# Changing a minibinder against a Fulvimarina DUF3072 protein

The target is a DUF3072 domain-containing protein from Fulvimarina.

Target sequence: MSQTTRFDHPEHGSYDSPAAVAADEKLSTEDKKTLLQEWKQSLEHVLVNDPHASDAKTTRDEIDRAEMTL

Starting binder: MELLSSELEDYSDEYNLIARFRARTKSGREIEVRAYLIAKKSSPPENPYMPGVIHFPDDVSDVSEEELRELSREAIRIARAVLKRLVLALHQ

The two are predicted to dock like this:
Amino acid sequence: MSQTTRFDHPEHGSYDSPAAVAADEKLSTEDKKTLLQEWKQSLEHVLVNDPHASDAKTTRDEIDRAEMTL
Amino acid sequence: MELLSSELEDYSDEYNLIARFRARTKSGREIEVRAYLIAKKSSPPENPYMPGVIHFPDDVSDVSEEELRELSREAIRIARAVLKRLVLALHQ
Repeated sequence: MSQTTRFDHPEHGSYDSPAAVAADEKLSTEDKKTLLQEWKQSLEHVLVNDPHASDAKTTRDEIDRAEMTL
Repeated sequence: MELLSSELEDYSDEYNLIARFRARTKSGREIEVRAYLIAKKSSPPENPYMPGVIHFPDDVSDVSEEELRELSREAIRIARAVLKRLVLALHQ
């Protein structure tokens, strides 16, 4: 199933998943945390405007999982 | 891709933009694409820091990953241009 949300960072580009952010060896741990928090903030904005966006909820959970590995 | 609307929200530490687009897929299907951008107020208004998310409809199984990436790139480019213009206008 295709992921329906996609994060784009001005300096680091796009990532297919939160796990890909955590796995990117070019990012410092601080950059990974910042990137995931900004992504999560954007998804919360999505959910305020579309509370039934289940893909956004799933991605938010994935961000929480990715943050745990840091 | 056609910009349908944009909505700017002004918070204490950032601006948020919701931009809605109409896009036609290569298969001929018309979909709504949304961009949710942030512009940090700590960044200069001439070169704002604008991370964000592109959100597609729930069912895009008929659209390849390569095409979704292409649509995302176009949507983010347009949405960033819109947000930058709005931020600059607020500082004039």

All structures and binding effects here are computed, so experiments might tell a different story.

## Step 1: N16H

Problem: Does N16H do anything to predicted binding?

Solution: Not really; it's neutral. On binder strand 2, histidine rests against the target's His45 just as asparagine does, so little changes. The starting design remains the parent, the best design so far.

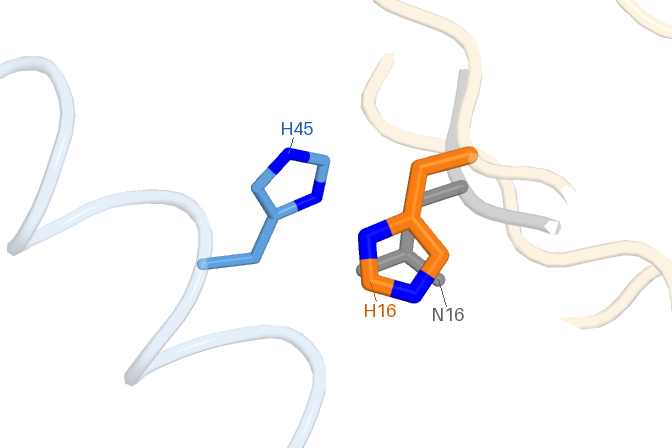
N16H beside target His45, with the old side chain in gray, the new one in orange and target residues in blue. The close-ups each come from a single predicted structure, whose polar contacts are dashed; a bond that most other predictions lack is treated as absent in the text.

## Step 2: E65R

Problem: Does E65R push predicted affinity up or down?

Solution: Neither, it seems. Glu65, on binder helix 1, forms a salt bridge with target Arg6. Arginine loses it and only grazes target Asp16, while binder Leu68 also leaves Arg6. The bridge appears dispensable, and the parent stays.

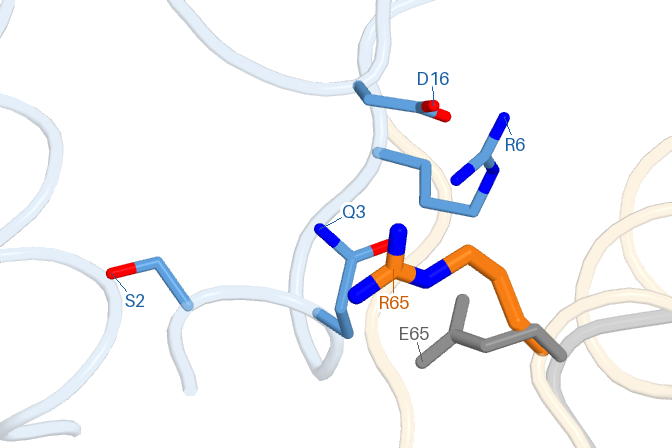
E65R with target Arg6 and Asp16.

## Step 3: E14S

Problem: Is predicted binding worse or better with E14S?

Solution: Neither. Glu14, on binder strand 2, hydrogen-bonds to target Gln41, whereas the shorter serine finds no lasting partner. A new salt bridge from binder Lys40 to target Glu38 may compensate. The parent is unchanged.

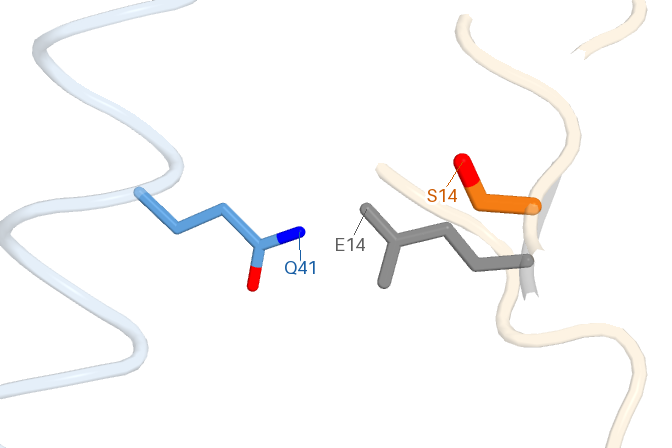
E14S near target Gln41.

## Step 4: E14H and I38H

Problem: How is predicted binding affected by E14H plus I38H?

Solution: It isn't, really. The binder's His14 keeps the hydrogen bond to target Gln41. On binder strand 3, His38 gives up isoleucine's packing against Gln41 and merely brushes the target helix. The pair is tolerated but not kept.

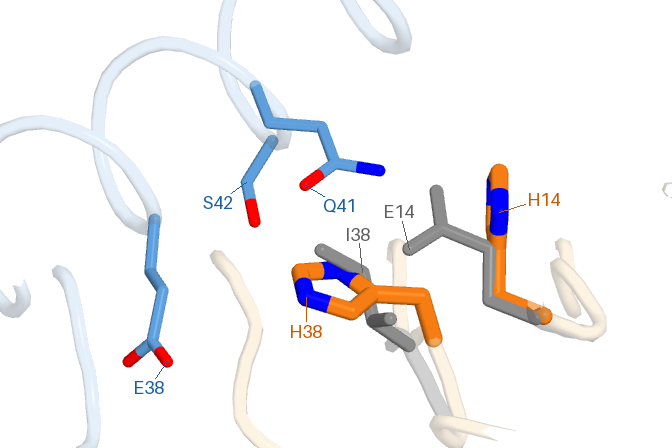
I38H and E14H with target Glu38, Gln41 and Ser42.

## Step 5: G52R

Problem: Could G52R boost affinity for the target?

Solution: No, it is predicted to reduce it. Gly52, on binder strand 4, pairs backbone to backbone with target Asp8. With arginine, the model cannot place the binder reliably. A long side chain may crowd the paired strands, so glycine stays.

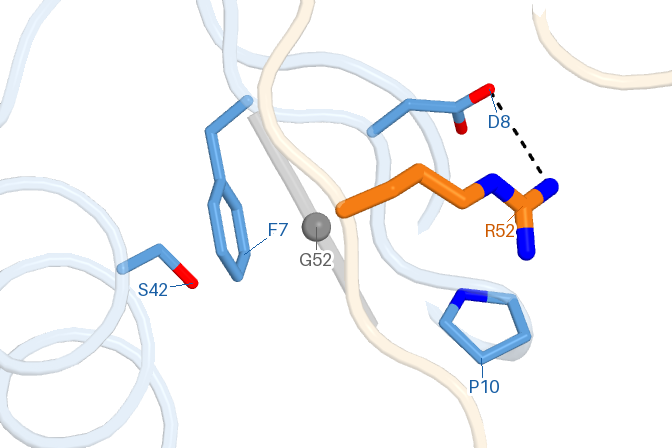
G52R with target Phe7, Asp8, Pro10 and Ser42.

## Step 6: L17K

Problem: Does L17K do anything to predicted binding?

Solution: Yes, it weakens it greatly. Leu17, on binder strand 2, hardly contacts target His45, yet lysine leaves the binding arrangement uncertain. Perhaps leucine supports the binder's own core, where a charge would be costly. The change is dropped.

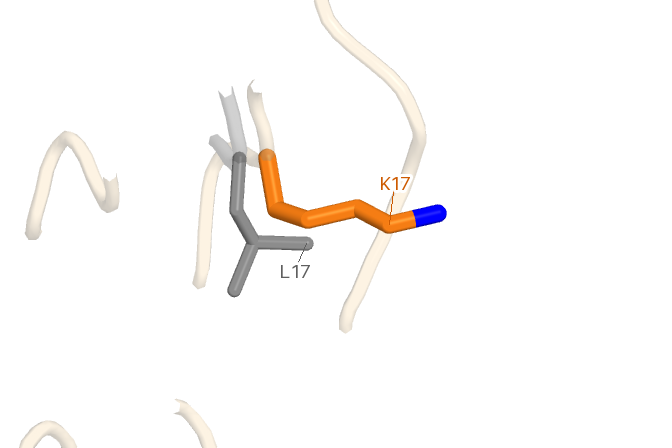
L17K, with no target residue close enough to draw.

## Step 7: N16F and V53D

Problem: Do N16F and V53D together move predicted affinity up or down?

Solution: In neither direction. The binder's Phe16 extends its packing from target His45 to Val46. On binder strand 4, Asp53 trades valine's packing against target Thr5, Phe7 and Ser42 for a hydrogen bond to Trp39. Gains and losses may cancel, and the parent stays.

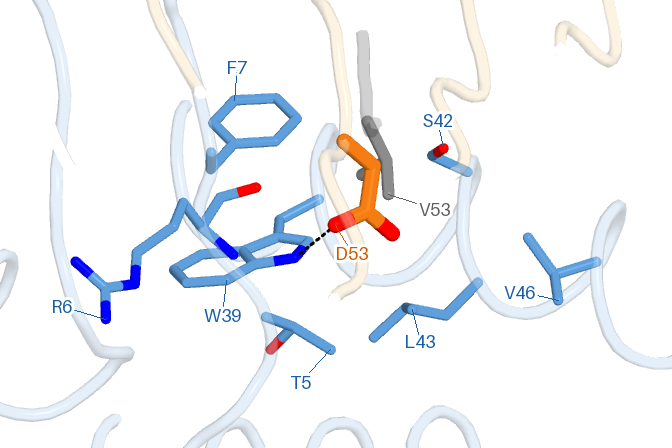
V53D with target Thr5, Phe7, Trp39 and Ser42.

## Step 8: E14K and I76R

Problem: Is predicted binding worse or better with E14K and I76R?

Solution: It's about the same. The binder's Lys14 loses the bond to target Gln41. On binder helix 1, Arg76 lies against target Asp8, as isoleucine does, and reaches Pro10, but forms no salt bridge despite the opposite charge nearby. Neither change is kept.

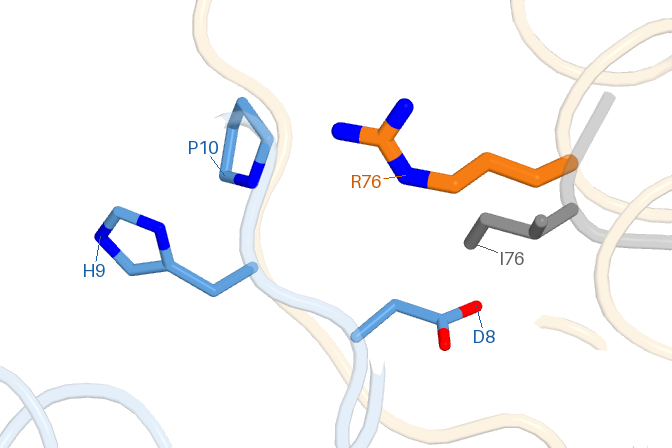
I76R with target Asp8, His9 and Pro10.

## Step 9: M50S

Problem: How is predicted binding affected by M50S?

Solution: Very positively. On binder strand 4, both methionine and serine only skim target Pro10, so the contacts don't explain the gain. A small polar residue might help this stretch adopt its binding shape. The M50S design becomes the parent.

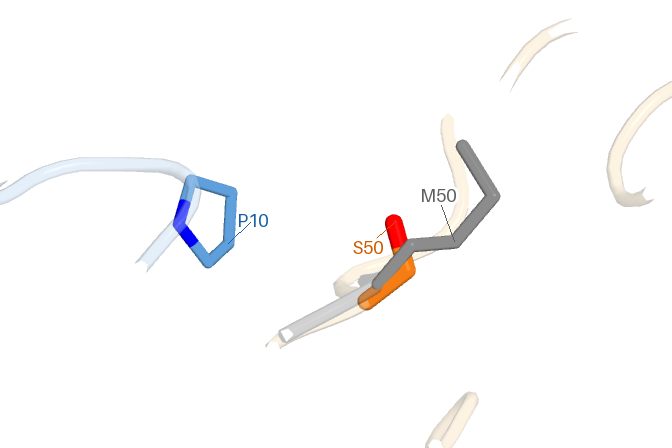
M50S near target Pro10.

## Step 10: V53T and F56L

Problem: Could V53T with F56L boost affinity?

Solution: Yes, the model predicts a boost. Threonine resembles valine in shape but carries a hydroxyl. The binder's Thr53 gives up packing on target Phe7 and Leu43, hydrogen-bonds to Ser42 and rests against Val46. Further along strand 4, Leu56 preserves phenylalanine's backbone bond to target Thr4 and its packing on Thr4 and Arg6.

Binder Tyr36 also gains a hydrogen bond to target Ser42, and binder His55 gains one to target Asp55. This step cannot divide the credit between the changes, and both join the parent.

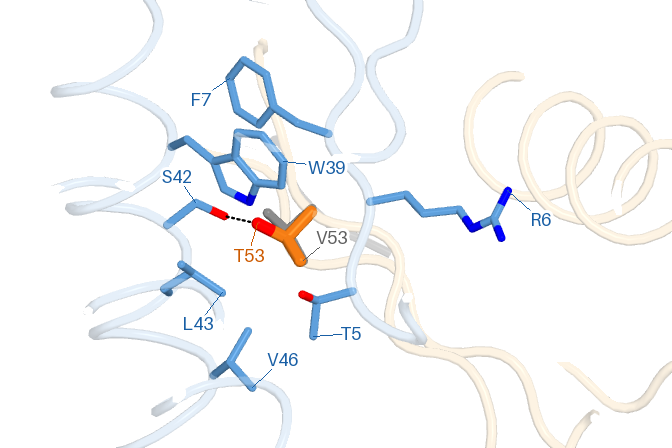
V53T with target Phe7, Ser42, Leu43 and Val46.

## Step 11: P51F

Problem: Does P51F do anything to predicted binding?

Solution: Yes, it strengthens it. Pro51, on binder strand 4, sits against target Phe7, Pro10 and Glu38. Phenylalanine keeps only Phe7 and Glu38, but its aromatic ring may fit them better, and its backbone suits a strand more readily than proline's. P51F is carried forward.

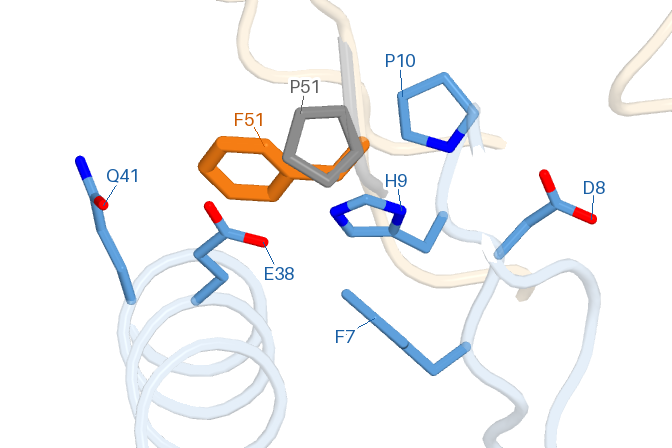
P51F with target Phe7, Pro10 and Glu38.

## Step 12: H55F and E65D

Problem: Would you expect H55F with E65D to push affinity up or down?

Solution: Sharply down, by the prediction. On binder strand 4, Phe55 adds packing against target Leu43, Val46 and Ala56 but cannot keep histidine's hydrogen bond to Asp55. The binder's shorter Asp65 loses glutamate's bond to target Ser2 and its salt bridge to Arg6. Backbone hydrogen bonds linking binder Tyr36 and Thr53 with target Ser42 also disappear.

Losing the Arg6 bridge is harmless in step 2, which casts suspicion on H55F, though that parent differs and neither change is tested alone. Both are dropped.

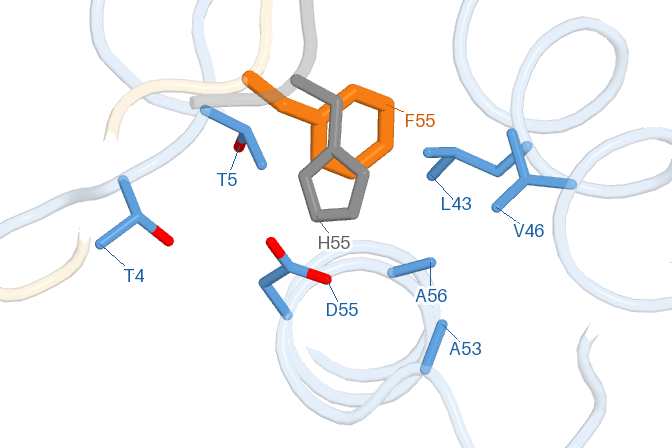
H55F with target Thr5, Leu43, Val46, Asp55 and Ala56.

## Step 13: V60N

Problem: Is predicted binding worse or better with V60N?

Solution: Worse. Val60, in a binder loop, scarcely reaches target Thr4, while asparagine adds a hydrogen bond to Ser2. The contacts don't account for the decline; valine may help hold the loop in place. The parent stays.

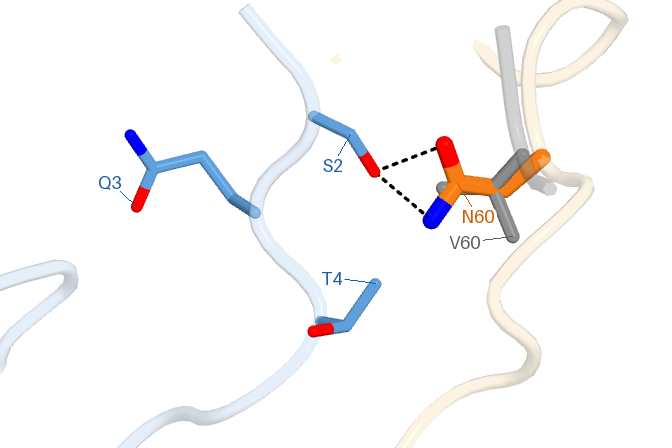
V60N with target Ser2, Gln3 and Thr4.

## Step 14: E14Q and P57G

Problem: How do E14Q and P57G affect predicted binding?

Solution: Negatively. The binder's Gln14 loses the bond to target Gln41, a loss tolerated earlier. In the loop after binder strand 4, proline and glycine both make only glancing contact with target Thr4. Swapping rigid proline for flexible glycine may loosen the loop, but the pair leaves that unproven. Neither is kept.

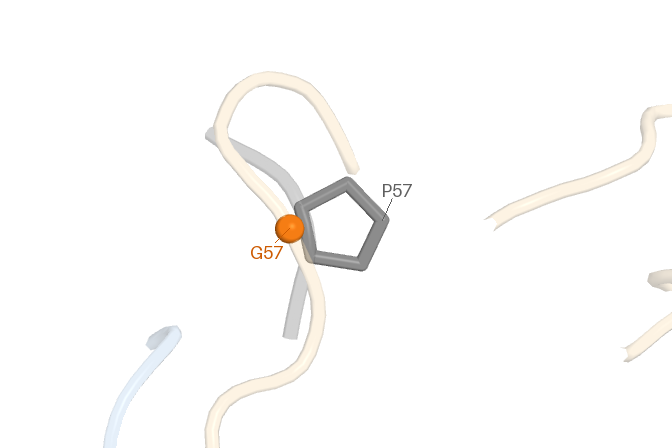
P57G, with no target residue near enough to show.

## Step 15: I76A

Problem: Could I76A raise affinity?

Solution: No, predicted binding stays level. Even alanine touches target Asp8 from binder helix 1, and binder Arg80 regains a hydrogen bond to that residue's backbone. Bulk seems unnecessary here, and the parent is unchanged.

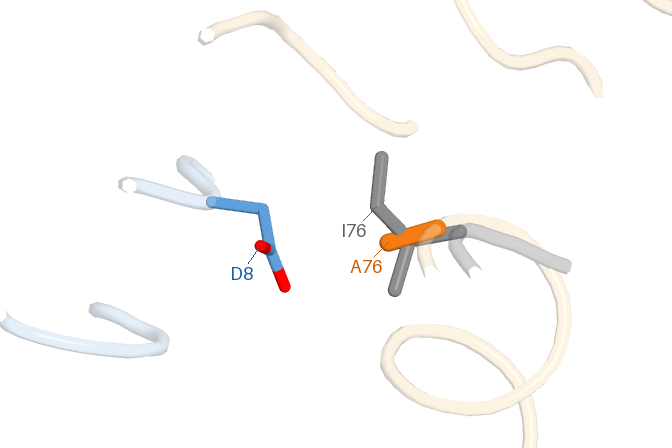
I76A beside target Asp8.

## Step 16: I38N and Y49L

Problem: Do I38N and Y49L do anything to predicted binding?

Solution: Yes, they weaken it. The binder's Asn38 exchanges packing on target Gln41 and Ser42 for a hydrogen bond to Ser42. In a binder loop, Tyr49 hydrogen-bonds to target His9 and Glu38 and lies against both, as well as Pro10. Leucine, with no ring or hydroxyl, keeps only Pro10. That loss is a plausible cause, though I38N may contribute. Both changes are dropped.

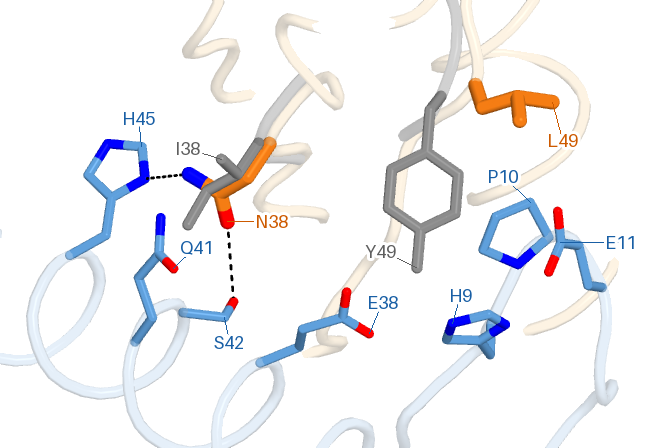
Y49L and I38N with target His9, Pro10, Glu38, Gln41 and Ser42.

## Step 17: E14D

Problem: Does E14D send predicted affinity up or down?

Solution: Neither way, it seems. The binder's aspartate is shorter than glutamate but retains its charge and the hydrogen bond to target Gln41. The parent stays.

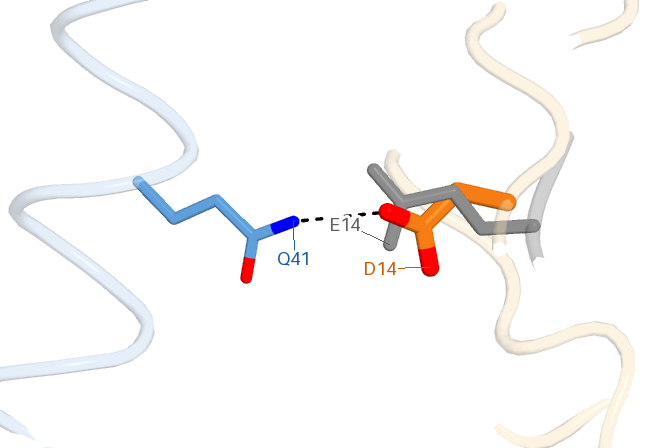
E14D near target Gln41.

## Step 18: T53V

Problem: Is predicted binding worse or better with T53V?

Solution: Worse. Restoring the binder's valine adds packing against target Arg6 and Phe7 but removes threonine's hydrogen bonds to Ser42. The bonds from binder Tyr36 to target Ser42 and binder His55 to target Asp55 vanish too. This single reversal suggests that the hydroxyl organizes a polar network and contributes to the gain in step 10. Threonine stays.

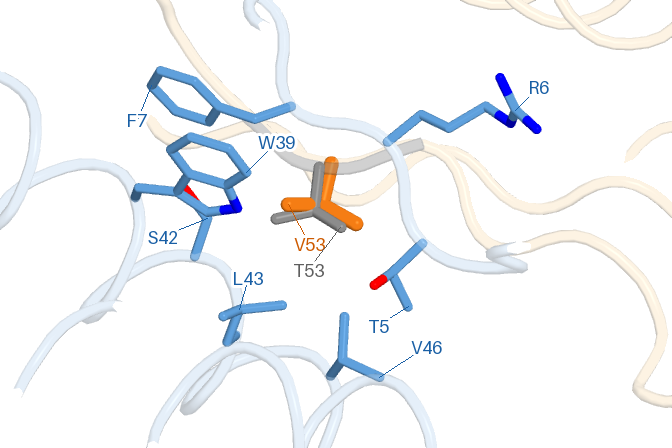
T53V with target Arg6, Phe7, Ser42 and Val46.

## The best design

The best design comes from step 11 and carries M50S, P51F, V53T and F56L. It is predicted to bind far better than the start, with a confidently modelled interface.

Its sequence: MELLSSELEDYSDEYNLIARFRARTKSGREIEVRAYLIAKKSSPPENPYSFGTIHLPDDVSDVSEEELRELSREAIRIARAVLKRLVLALHQ

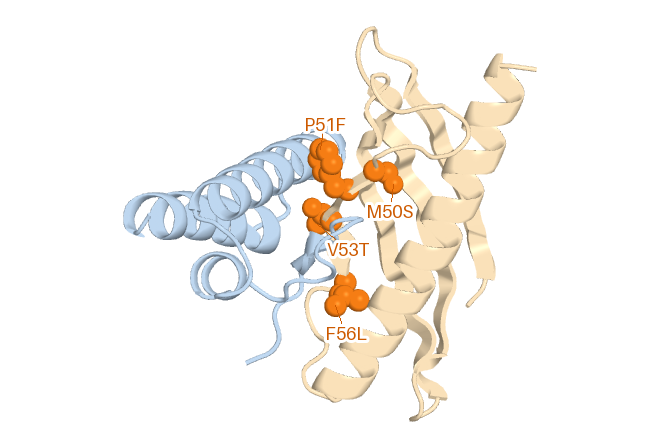
The whole complex, with the target in pale blue, the binder in pale orange and side chains that differ from the start as orange spheres.

## What this target wants

The predictions favor a binder strand that pairs with the target's N-terminal strand: binder Gly52, Ile54 and Leu56 make backbone bonds to target Asp8, Arg6 and Thr4. Along this binder strand, they favor small, polar serine at 50, aromatic phenylalanine at 51 against target Phe7, glycine at 52, and threonine at 53 facing target Ser42.

Polar rings also seem worth keeping, on evidence from paired changes: binder Tyr49 for target His9 and Glu38, and binder His55 for target Asp55. Binder Tyr36 and Ile38 cover the target helix, while binder Arg80 forms a salt bridge with target Asp8. Binder positions 14, 16 and 76 look permissive.

The predictions argue against arginine at binder position 52, lysine at 17, asparagine at 60 and, less certainly, glycine at 57. They also disfavor trading the hydrogen bonds around target Ser42 and Asp55 for extra hydrophobic packing.